Client: The target is the sulfurtransferase complex subunit TusC, from unclassified Enterobacteriaceae: MNKIAFIFSQAPYGNNSGQEGLDTIISISSFHEDIALFFIGDGIFQIIAKQKPEKILFPNYSISFSILNICNINDYFICSDSLKRLGLKNFDKKKYWTVPIKIIDSLFWKKKLNNYDKILHF

My starting nanobody, numbered sequentially along its chain, is: EVKLVESGGGLVQPGGSLRLSCAASGSTSSIYIMGWYRQTPGKQRDLVADITSDGFTNYGDSVKGRFTISRDNTKNTVYLQMNSLKPEDTAVYYCYGESYDVKKYWGQGTQVTVSS

Predicted structure:
């Protein structure tokens, strides 16, 4: 059994790296028991819920990361330093995020990543 | 090298309140996450709440809005204020800590019983 970490560092706008990462996780989820997702920098925007009605008119979105609940994937981490730098205000509200998140600092982040056998970047 | 000692458990009536405390000793400067899990007989331990040393909290769905976790880093102590207690909150409550080296520590548990 391999422990695999997926790091998302790019926003969903202007590229498909988030969708590529999500597709990869779905493809391998039946073979792995320990997958975790890590969101840093602009990657944090991959899992922010779309809450403004006018944003519904921009349907460039594919399958939400929330589908991973079906794959029994429950470990979603956000870098606290990135949150502070981005100035996000509503991050403590459960509905702000599409997945259940845990916020951790950069030191714990680094040490936690060392426990994974493979690290994939998107 | 890290020891966690719980206190504050006991018997309380439905609707009542309790405050749990957990003090960490030993190599405590390395403890990043502190919190509480609870367990009823025959079931797995469930997250009640945890808090990072920089103040980020996480709550189990069944206790959100009723329980409040807080932490005093100078005393290496985490607190759980439990309000509006229900019979289903009856469990052994375990203090939990996780170091920056991702090592996990558990207390021995304290019984909380909510009964009329």
């Amino acid at each position: 059994m391999n422990k695999i970490a997926f790091i998302f560092s790019q926003a969903p706008y202007g590229n498909n790296s988030g969708q590529e990462g999500l597709d990869t996780i779905i493809s391998i989820s039946s073979f792995h028991e320990d997958i975790a997702l890590f969101f840093i920098g602009d990657g944090i925007f991959q899992i922010i819920a779309k809450q403004k009605p006018e944003k519904i008119l921009f349907p460039n979105y594919s399958i939400s990361f929330s589908i991973l609940n079906i794959c029994n994937i429950n470990d979603y981490f956000i870098c606290s330093d990135s949150l502070k730098r981005l100035g996000l205000k509503n991050f403590d509200k459960k509905k702000y995020w599409t997945v259940p998140i845990k916020i951790i600092d950069s030191l714990f982040w680094k040490k936690k990543l060392n426990n994974y056998d493979k690290i994939l970047h998107f | 090298e890290v020891k966690l000692v719980e206190s504050g458990g006991g018997l309380v009536q439905p609707g009542g309140s309790l405050r749990l405390s957990c003090a960490a000793s030993g190599s405590t400067s390395s403890i990043y996450i502190m919190g509480w899990y609870r367990q009823t007989p025959g079931k797995q331990r469930d997250l009640v709440a945890d808090i990072t040393s920089d103040g980020f909290t996480n709550y189990g769905d069944s206790v959100k809005g009723r329980f409040t976790i807080s932490r005093d880093n100078t005393k290496n102590t985490v607190y759980l204020q439990m309000n509006s207690l229900k019979p289903e909150d009856t469990a052994v409550y375990y203090c939990y800590g996780e170091s920056y080296d991702v090592k996990k520590y558990w207390g021995q548990g304290t019984q909380v019983t909510v009964s009329s």

Consultant: All structures and binding outcomes here are predictions from modeling, not measurements.

Client: What's the effect of Val102→Phe on binding?

Consultant: Negative, as predicted. In the binder's CDR3, Val102 rests against target Lys111 and Lys112. Phe also reaches target Phe108, but binder Ile33 loses that ring and binder Glu98 loses its salt bridge to Lys112. Despite new polar contacts in CDR2, the bulky ring seems to unsettle its neighbors.

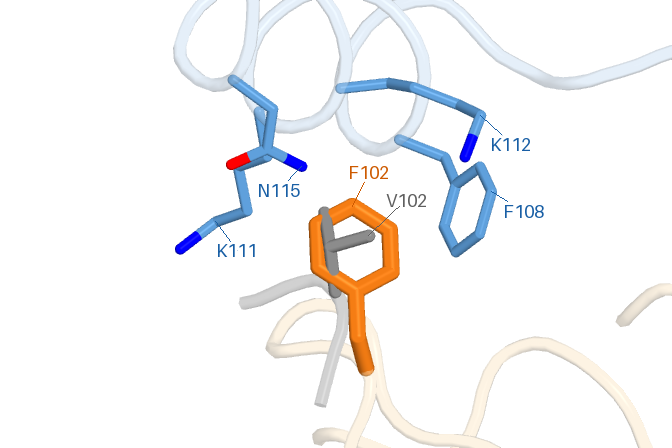
Val102→Phe beside target Phe108, Lys111 and Lys112, with the old side chain gray, the new one orange and target residues blue. In every panel, a dashed line is a polar contact in that particular model; the text goes by what most predictions agree on, which may be fewer bonds.

Client: Does Ser99→His improve binding?

Consultant: No, it makes predicted binding much worse. Ser99 in CDR3 only grazes target Phe108, yet His leaves no reliable pose. Perhaps the loop needs a small residue here.

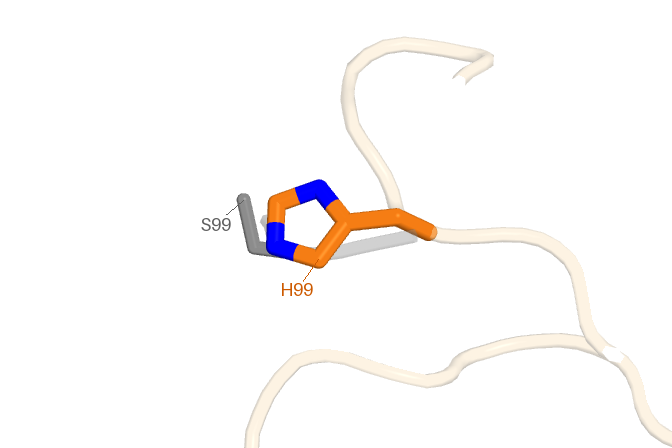
Ser99→His, with no target residue near enough to draw.

Client: What's your verdict on Ile33→Leu: a help, a hindrance, or neither?

Consultant: A major hindrance in the model. Ile33 in CDR1 lies against target Phe108, and with Leu no convincing complex forms. Both are hydrophobic and equal in size, so the branching probably matters.

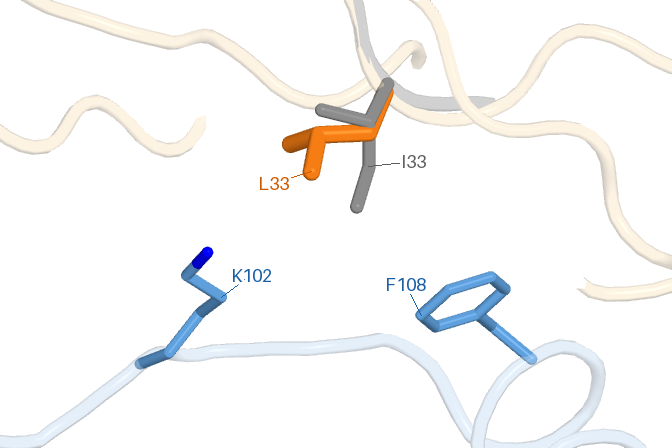
Ile33→Leu near target Lys102 and Phe108.

Client: Would ordering Tyr100→Val give me a better binder?

Consultant: No, a worse one is expected. Tyr100 in CDR3 hydrogen-bonds to target Asp105 and packs against Asp105, Leu107 and Phe108. Val's side chain cannot make that bond, and the pose shifts, placing it against target Phe108, Lys111 and Lys112. CDR2 gains contacts, but binder Tyr32 lets go of Asp105, and Ile33 of Phe108.

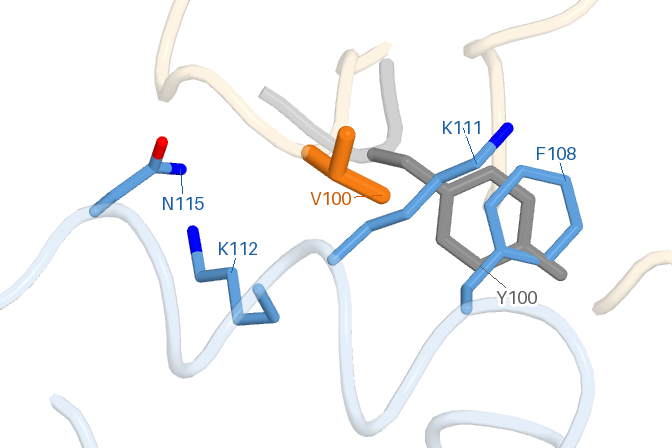
Tyr100→Val near target Phe108, Lys111, Lys112 and Asn115, with the old binder overlaid on the new pose.

Client: What effect does Val102→Leu have?

Consultant: A positive one, by prediction, so this design becomes the reference. Leu keeps target Lys111 and Lys112 and adds Phe108, while binder Phe56 gains target Lys84. It plausibly covers this stretch of helix without the disruption a rigid ring causes.

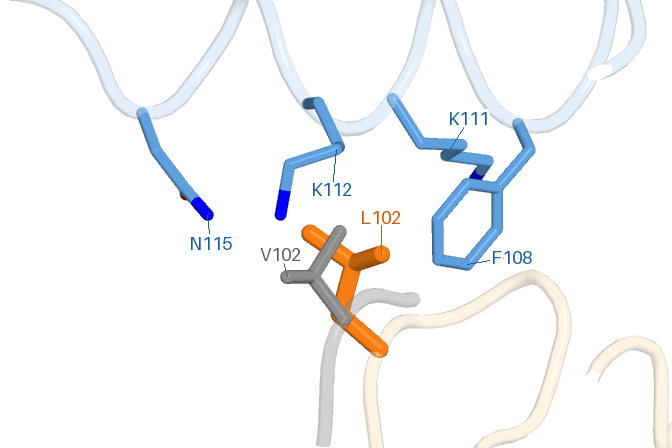
Val102→Leu beside target Phe108, Lys111 and Lys112.

Client: Does Tyr100→His improve on that reference?

Consultant: No, it's computed to be roughly neutral. His also offers a flat ring and a hydrogen-bond donor, and it preserves the bond to target Asp105 and the packing with Leu107 and Phe108. The reference keeps Tyr.

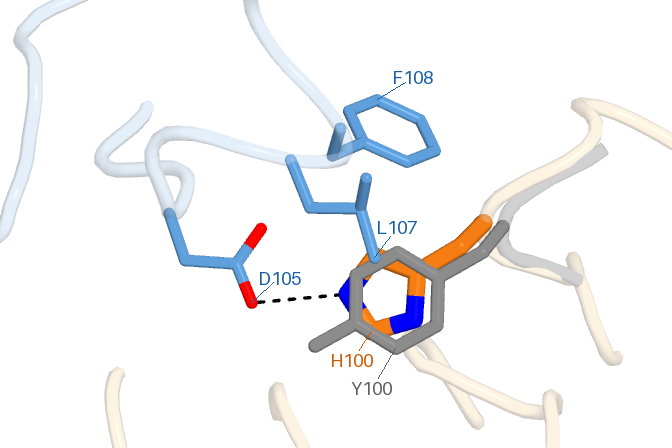
Tyr100→His beside target Asp105, Leu107 and Phe108.

Client: Is Thr52→Ser a help, a hindrance, or neither?

Consultant: A predicted hindrance. Thr52 in CDR2 brushes target Ile103, whereas Ser makes no lasting contact, and binder Phe56 loses target Phe91. The missing methyl may help position the loop.

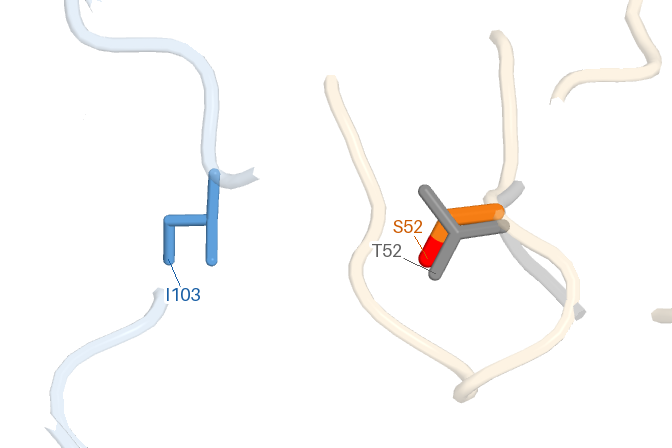
Thr52→Ser near target Ile103.

Client: Would Asp54→Glu be a better binder to order?

Consultant: No, an equivalent one in the model, so Asp stays. This CDR2 residue forms a salt bridge with target Lys84 but sits near the like-charged Asp105. The longer Glu keeps both, packs against Asp105 and hydrogen-bonds to target Ser80. It also approaches target Asp81, and that repulsion may cancel the gain.

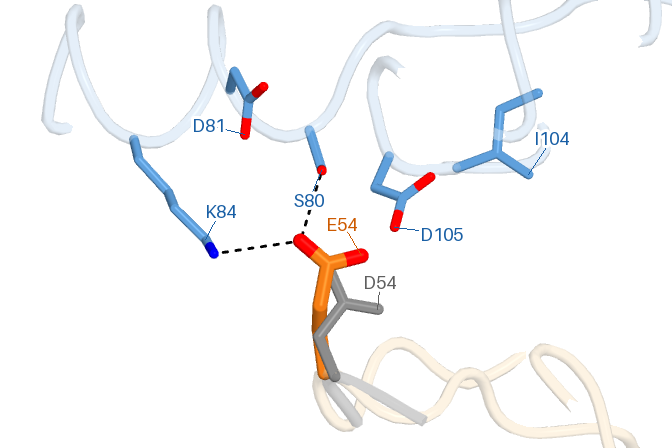
Asp54→Glu among target Ser80, Asp81, Lys84 and Asp105.

Client: What does Tyr100→Trp do to binding?

Consultant: The prediction is negative, and strongly so. No dependable pose remains. Trp can donate a hydrogen bond, but its double ring is probably the wrong size or shape for Tyr's place against target Asp105, Leu107 and Phe108.

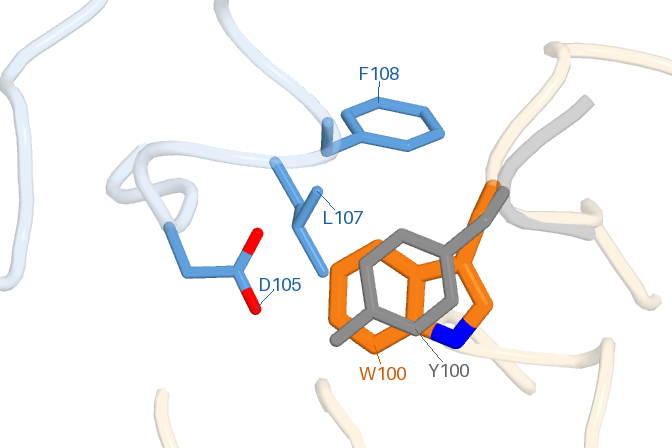
Tyr100→Trp overlaid on the earlier pose, near target Asp105, Leu107 and Phe108.

Client: Does Tyr32→His improve binding?

Consultant: No, predicted binding is about the same, and Tyr stays. Either ring in this CDR1 position lies against target Ile104, Asp105 and Phe108 and hydrogen-bonds to the Asp105 backbone. Nearby changes look like even trades: binder Phe56 swaps target Phe91 for Lys89, and binder Asp54 neighbors target Asp81 instead of Asp105.

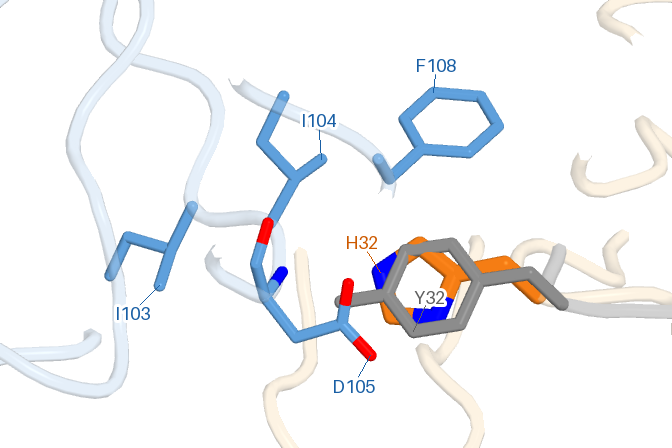
Tyr32→His beside target Ile104, Asp105 and Phe108.

Client: Could you give me your verdict on Tyr32→Arg/Asp54→Tyr/Leu102→Pro?

Consultant: A severe hindrance, the model suggests, with no trustworthy pose. Arg replaces a ring lying on target Ile104 and Phe108, Tyr removes the charge paired with target Lys84, and Pro constrains the CDR3 backbone. Any of these could be responsible.

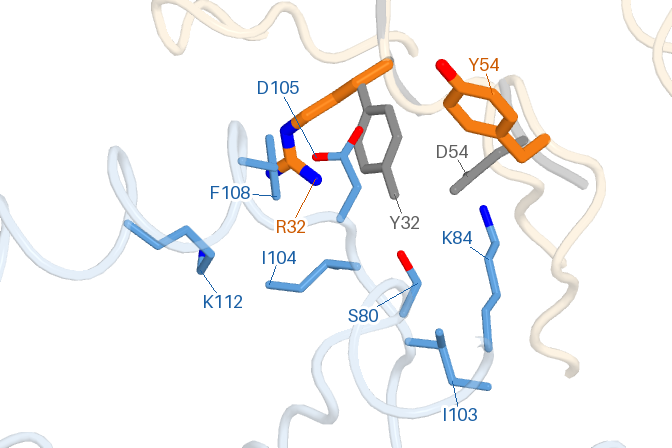
Tyr32→Arg and Asp54→Tyr overlaid on the earlier pose, near target Lys84, Ile104, Asp105 and Phe108.

Client: Would ordering Tyr32→Ile/Phe56→Met/Tyr100→Arg get me a better binder?

Consultant: No, a far worse one is predicted, without a settled pose. Every edit removes an aromatic ring, including CDR2's Phe56, which lies against target Ser80, Lys84, Phe91 and Ile103. Losing those flat surfaces may be the cause, but I can't single one out.

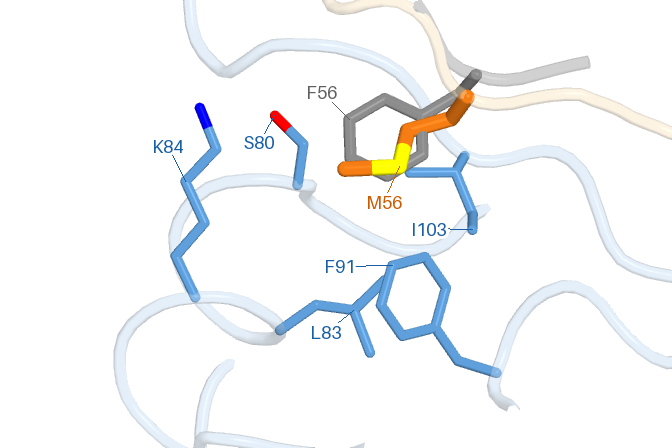
Phe56→Met near target Ser80, Lys84, Phe91 and Ile103.

Client: What's the effect of Thr52→Val?

Consultant: Strongly negative in the prediction, with no credible pose. Val has Thr's shape but lacks its hydroxyl. Since Ser also fares worse, the binder may need both hydroxyl and methyl here. The light touch on target Ile103 doesn't explain so large a loss.

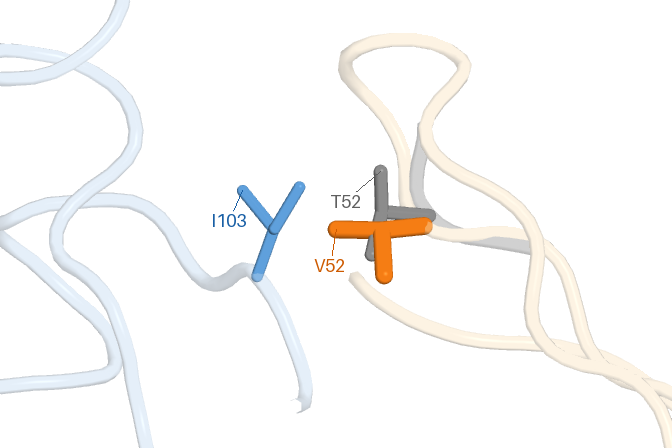
Thr52→Val overlaid on the earlier pose, near target Ile103.

Client: Does Glu98→Val improve binding?

Consultant: No, modeled binding is far worse. Glu98 in CDR3 packs against target Phe108. With Val the nanobody adopts a different pose, where this residue merely skims target Asp92. Glu's reach, or its charge near the target's lysines, may help set the orientation.

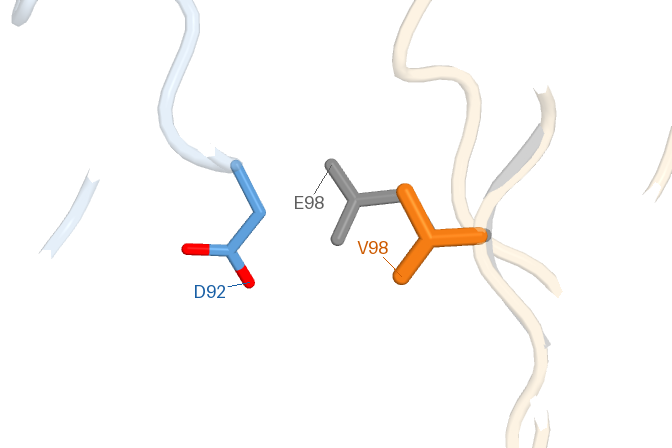
Glu98→Val near target Asp92, with the old binder overlaid on the new pose.

Client: Help, hindrance or neither for Asp50→Gly?

Consultant: A large hindrance is expected. Asp50 in CDR2 forms a salt bridge with target Lys102, and Gly leaves the model unsure where the nanobody sits. The lost charge pair is a likely cause, though added backbone flexibility could contribute.

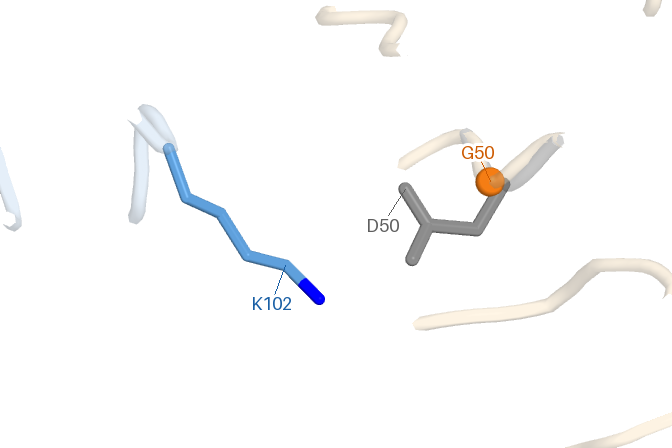
Asp50→Gly overlaid on the earlier pose, near target Lys102.

Client: Would I get a better binder by ordering Ser30→Asn/Asp54→Glu/Phe56→Tyr?

Consultant: Yes, a better one by prediction, and all three edits enter the reference. Binder position 30, in CDR1, makes no stable contact before or after. Glu54 keeps the bridge to target Lys84 and bonds to Ser80, though it nears Asp81. Tyr56 retains target Ser80 and Ile103, trades Lys84 and Phe91 for Asp92, and hydrogen-bonds to the Lys89 backbone. Glu54 alone is neutral, so Tyr's hydroxyl is an appealing explanation, but no design isolates it.

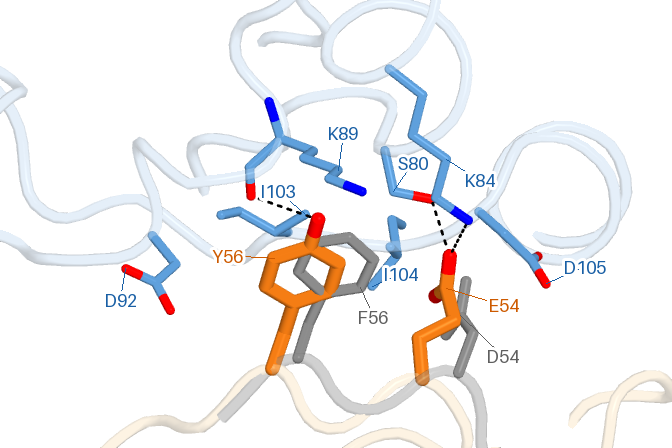
Phe56→Tyr and Asp54→Glu among target Ser80, Lys84, Lys89, Asp92 and Ile103.

Client: What's the effect of Tyr100→His on this reference?

Consultant: Positive, the model says, and His is carried forward. Like Tyr, it bonds to target Asp105 and packs with Leu107 and Phe108, so the contacts don't explain the gain. The same edit is neutral on the earlier reference, which suggests its value depends on the rest of the binder.

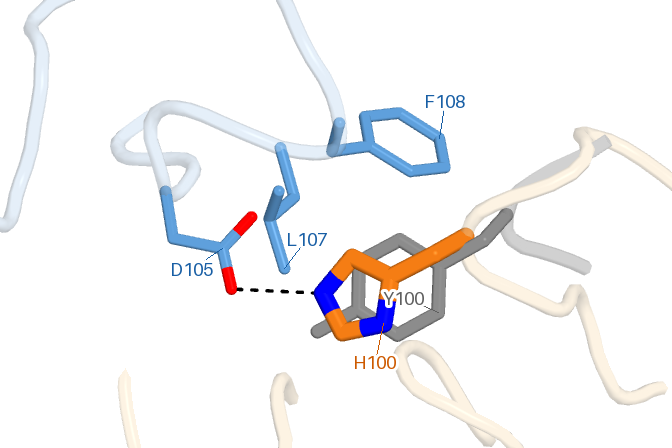
Tyr100→His next to target Asp105, Leu107 and Phe108.

Client: Does Leu102→Val improve binding?

Consultant: No, it makes predicted binding worse, so Leu stays. Both now touch target Phe108, Lys111 and Lys112, but the shorter Val presumably covers them less fully.

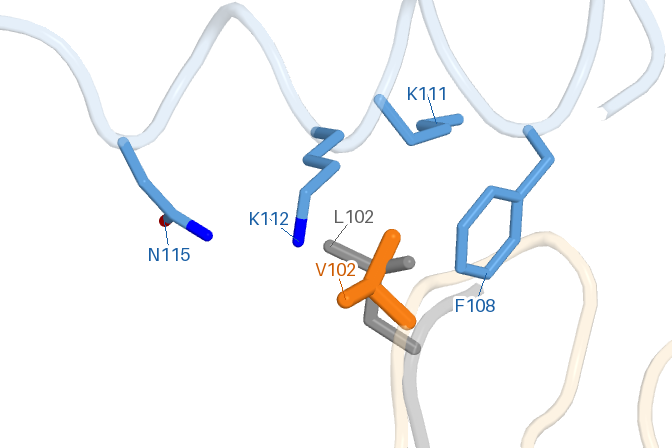
Leu102→Val beside target Phe108, Lys111 and Lys112.

Client: Which design is best overall?

Consultant: The one carrying Ser30→Asn/Asp54→Glu/Phe56→Tyr/Tyr100→His/Val102→Leu. It has a confidently modeled interface and is predicted to bind far better than the start: EVKLVESGGGLVQPGGSLRLSCAASGSTSNIYIMGWYRQTPGKQRDLVADITSEGYTNYGDSVKGRFTISRDNTKNTVYLQMNSLKPEDTAVYYCYGESHDLKKYWGQGTQVTVSS

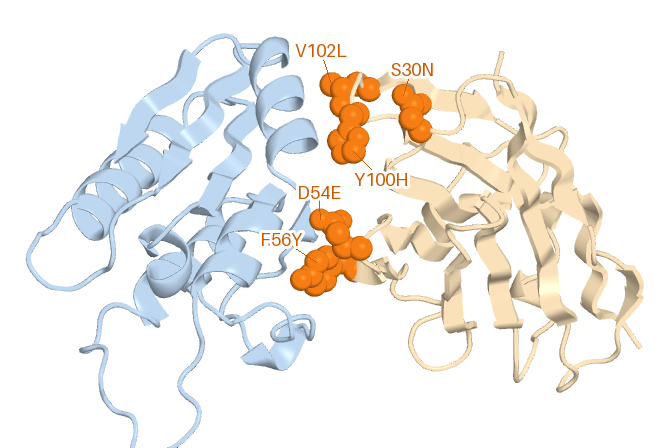
The final complex, with the target pale blue, the binder pale orange and side chains that differ from the start as orange spheres.

Client: What does this target want from a binder?

Consultant: The predictions favor close packing around target Phe108 by binder Tyr32, Ile33, Glu98, His100 and Leu102. Binder positions 32 and 100 suit a single ring that can hydrogen-bond with target Asp105: Tyr or His at 32, and His at 100 in the final context. Position 102 prefers Leu to the shorter Val or bulkier Phe.

Around that core, they favor acids facing target lysines, with binder Asp50 meeting Lys102 and Asp101 meeting Lys111. The best design also has binder Glu54 bonding to target Ser80, Tyr56 to the Lys89 backbone and Asn58 to Lys94.

They argue against Trp or Val at binder position 100, His at 99, Val at 98, Gly at 50, and stripping several rings at once. Even mild-looking substitutions at binder Ile33 and Thr52 are predicted to weaken binding, so those are best kept.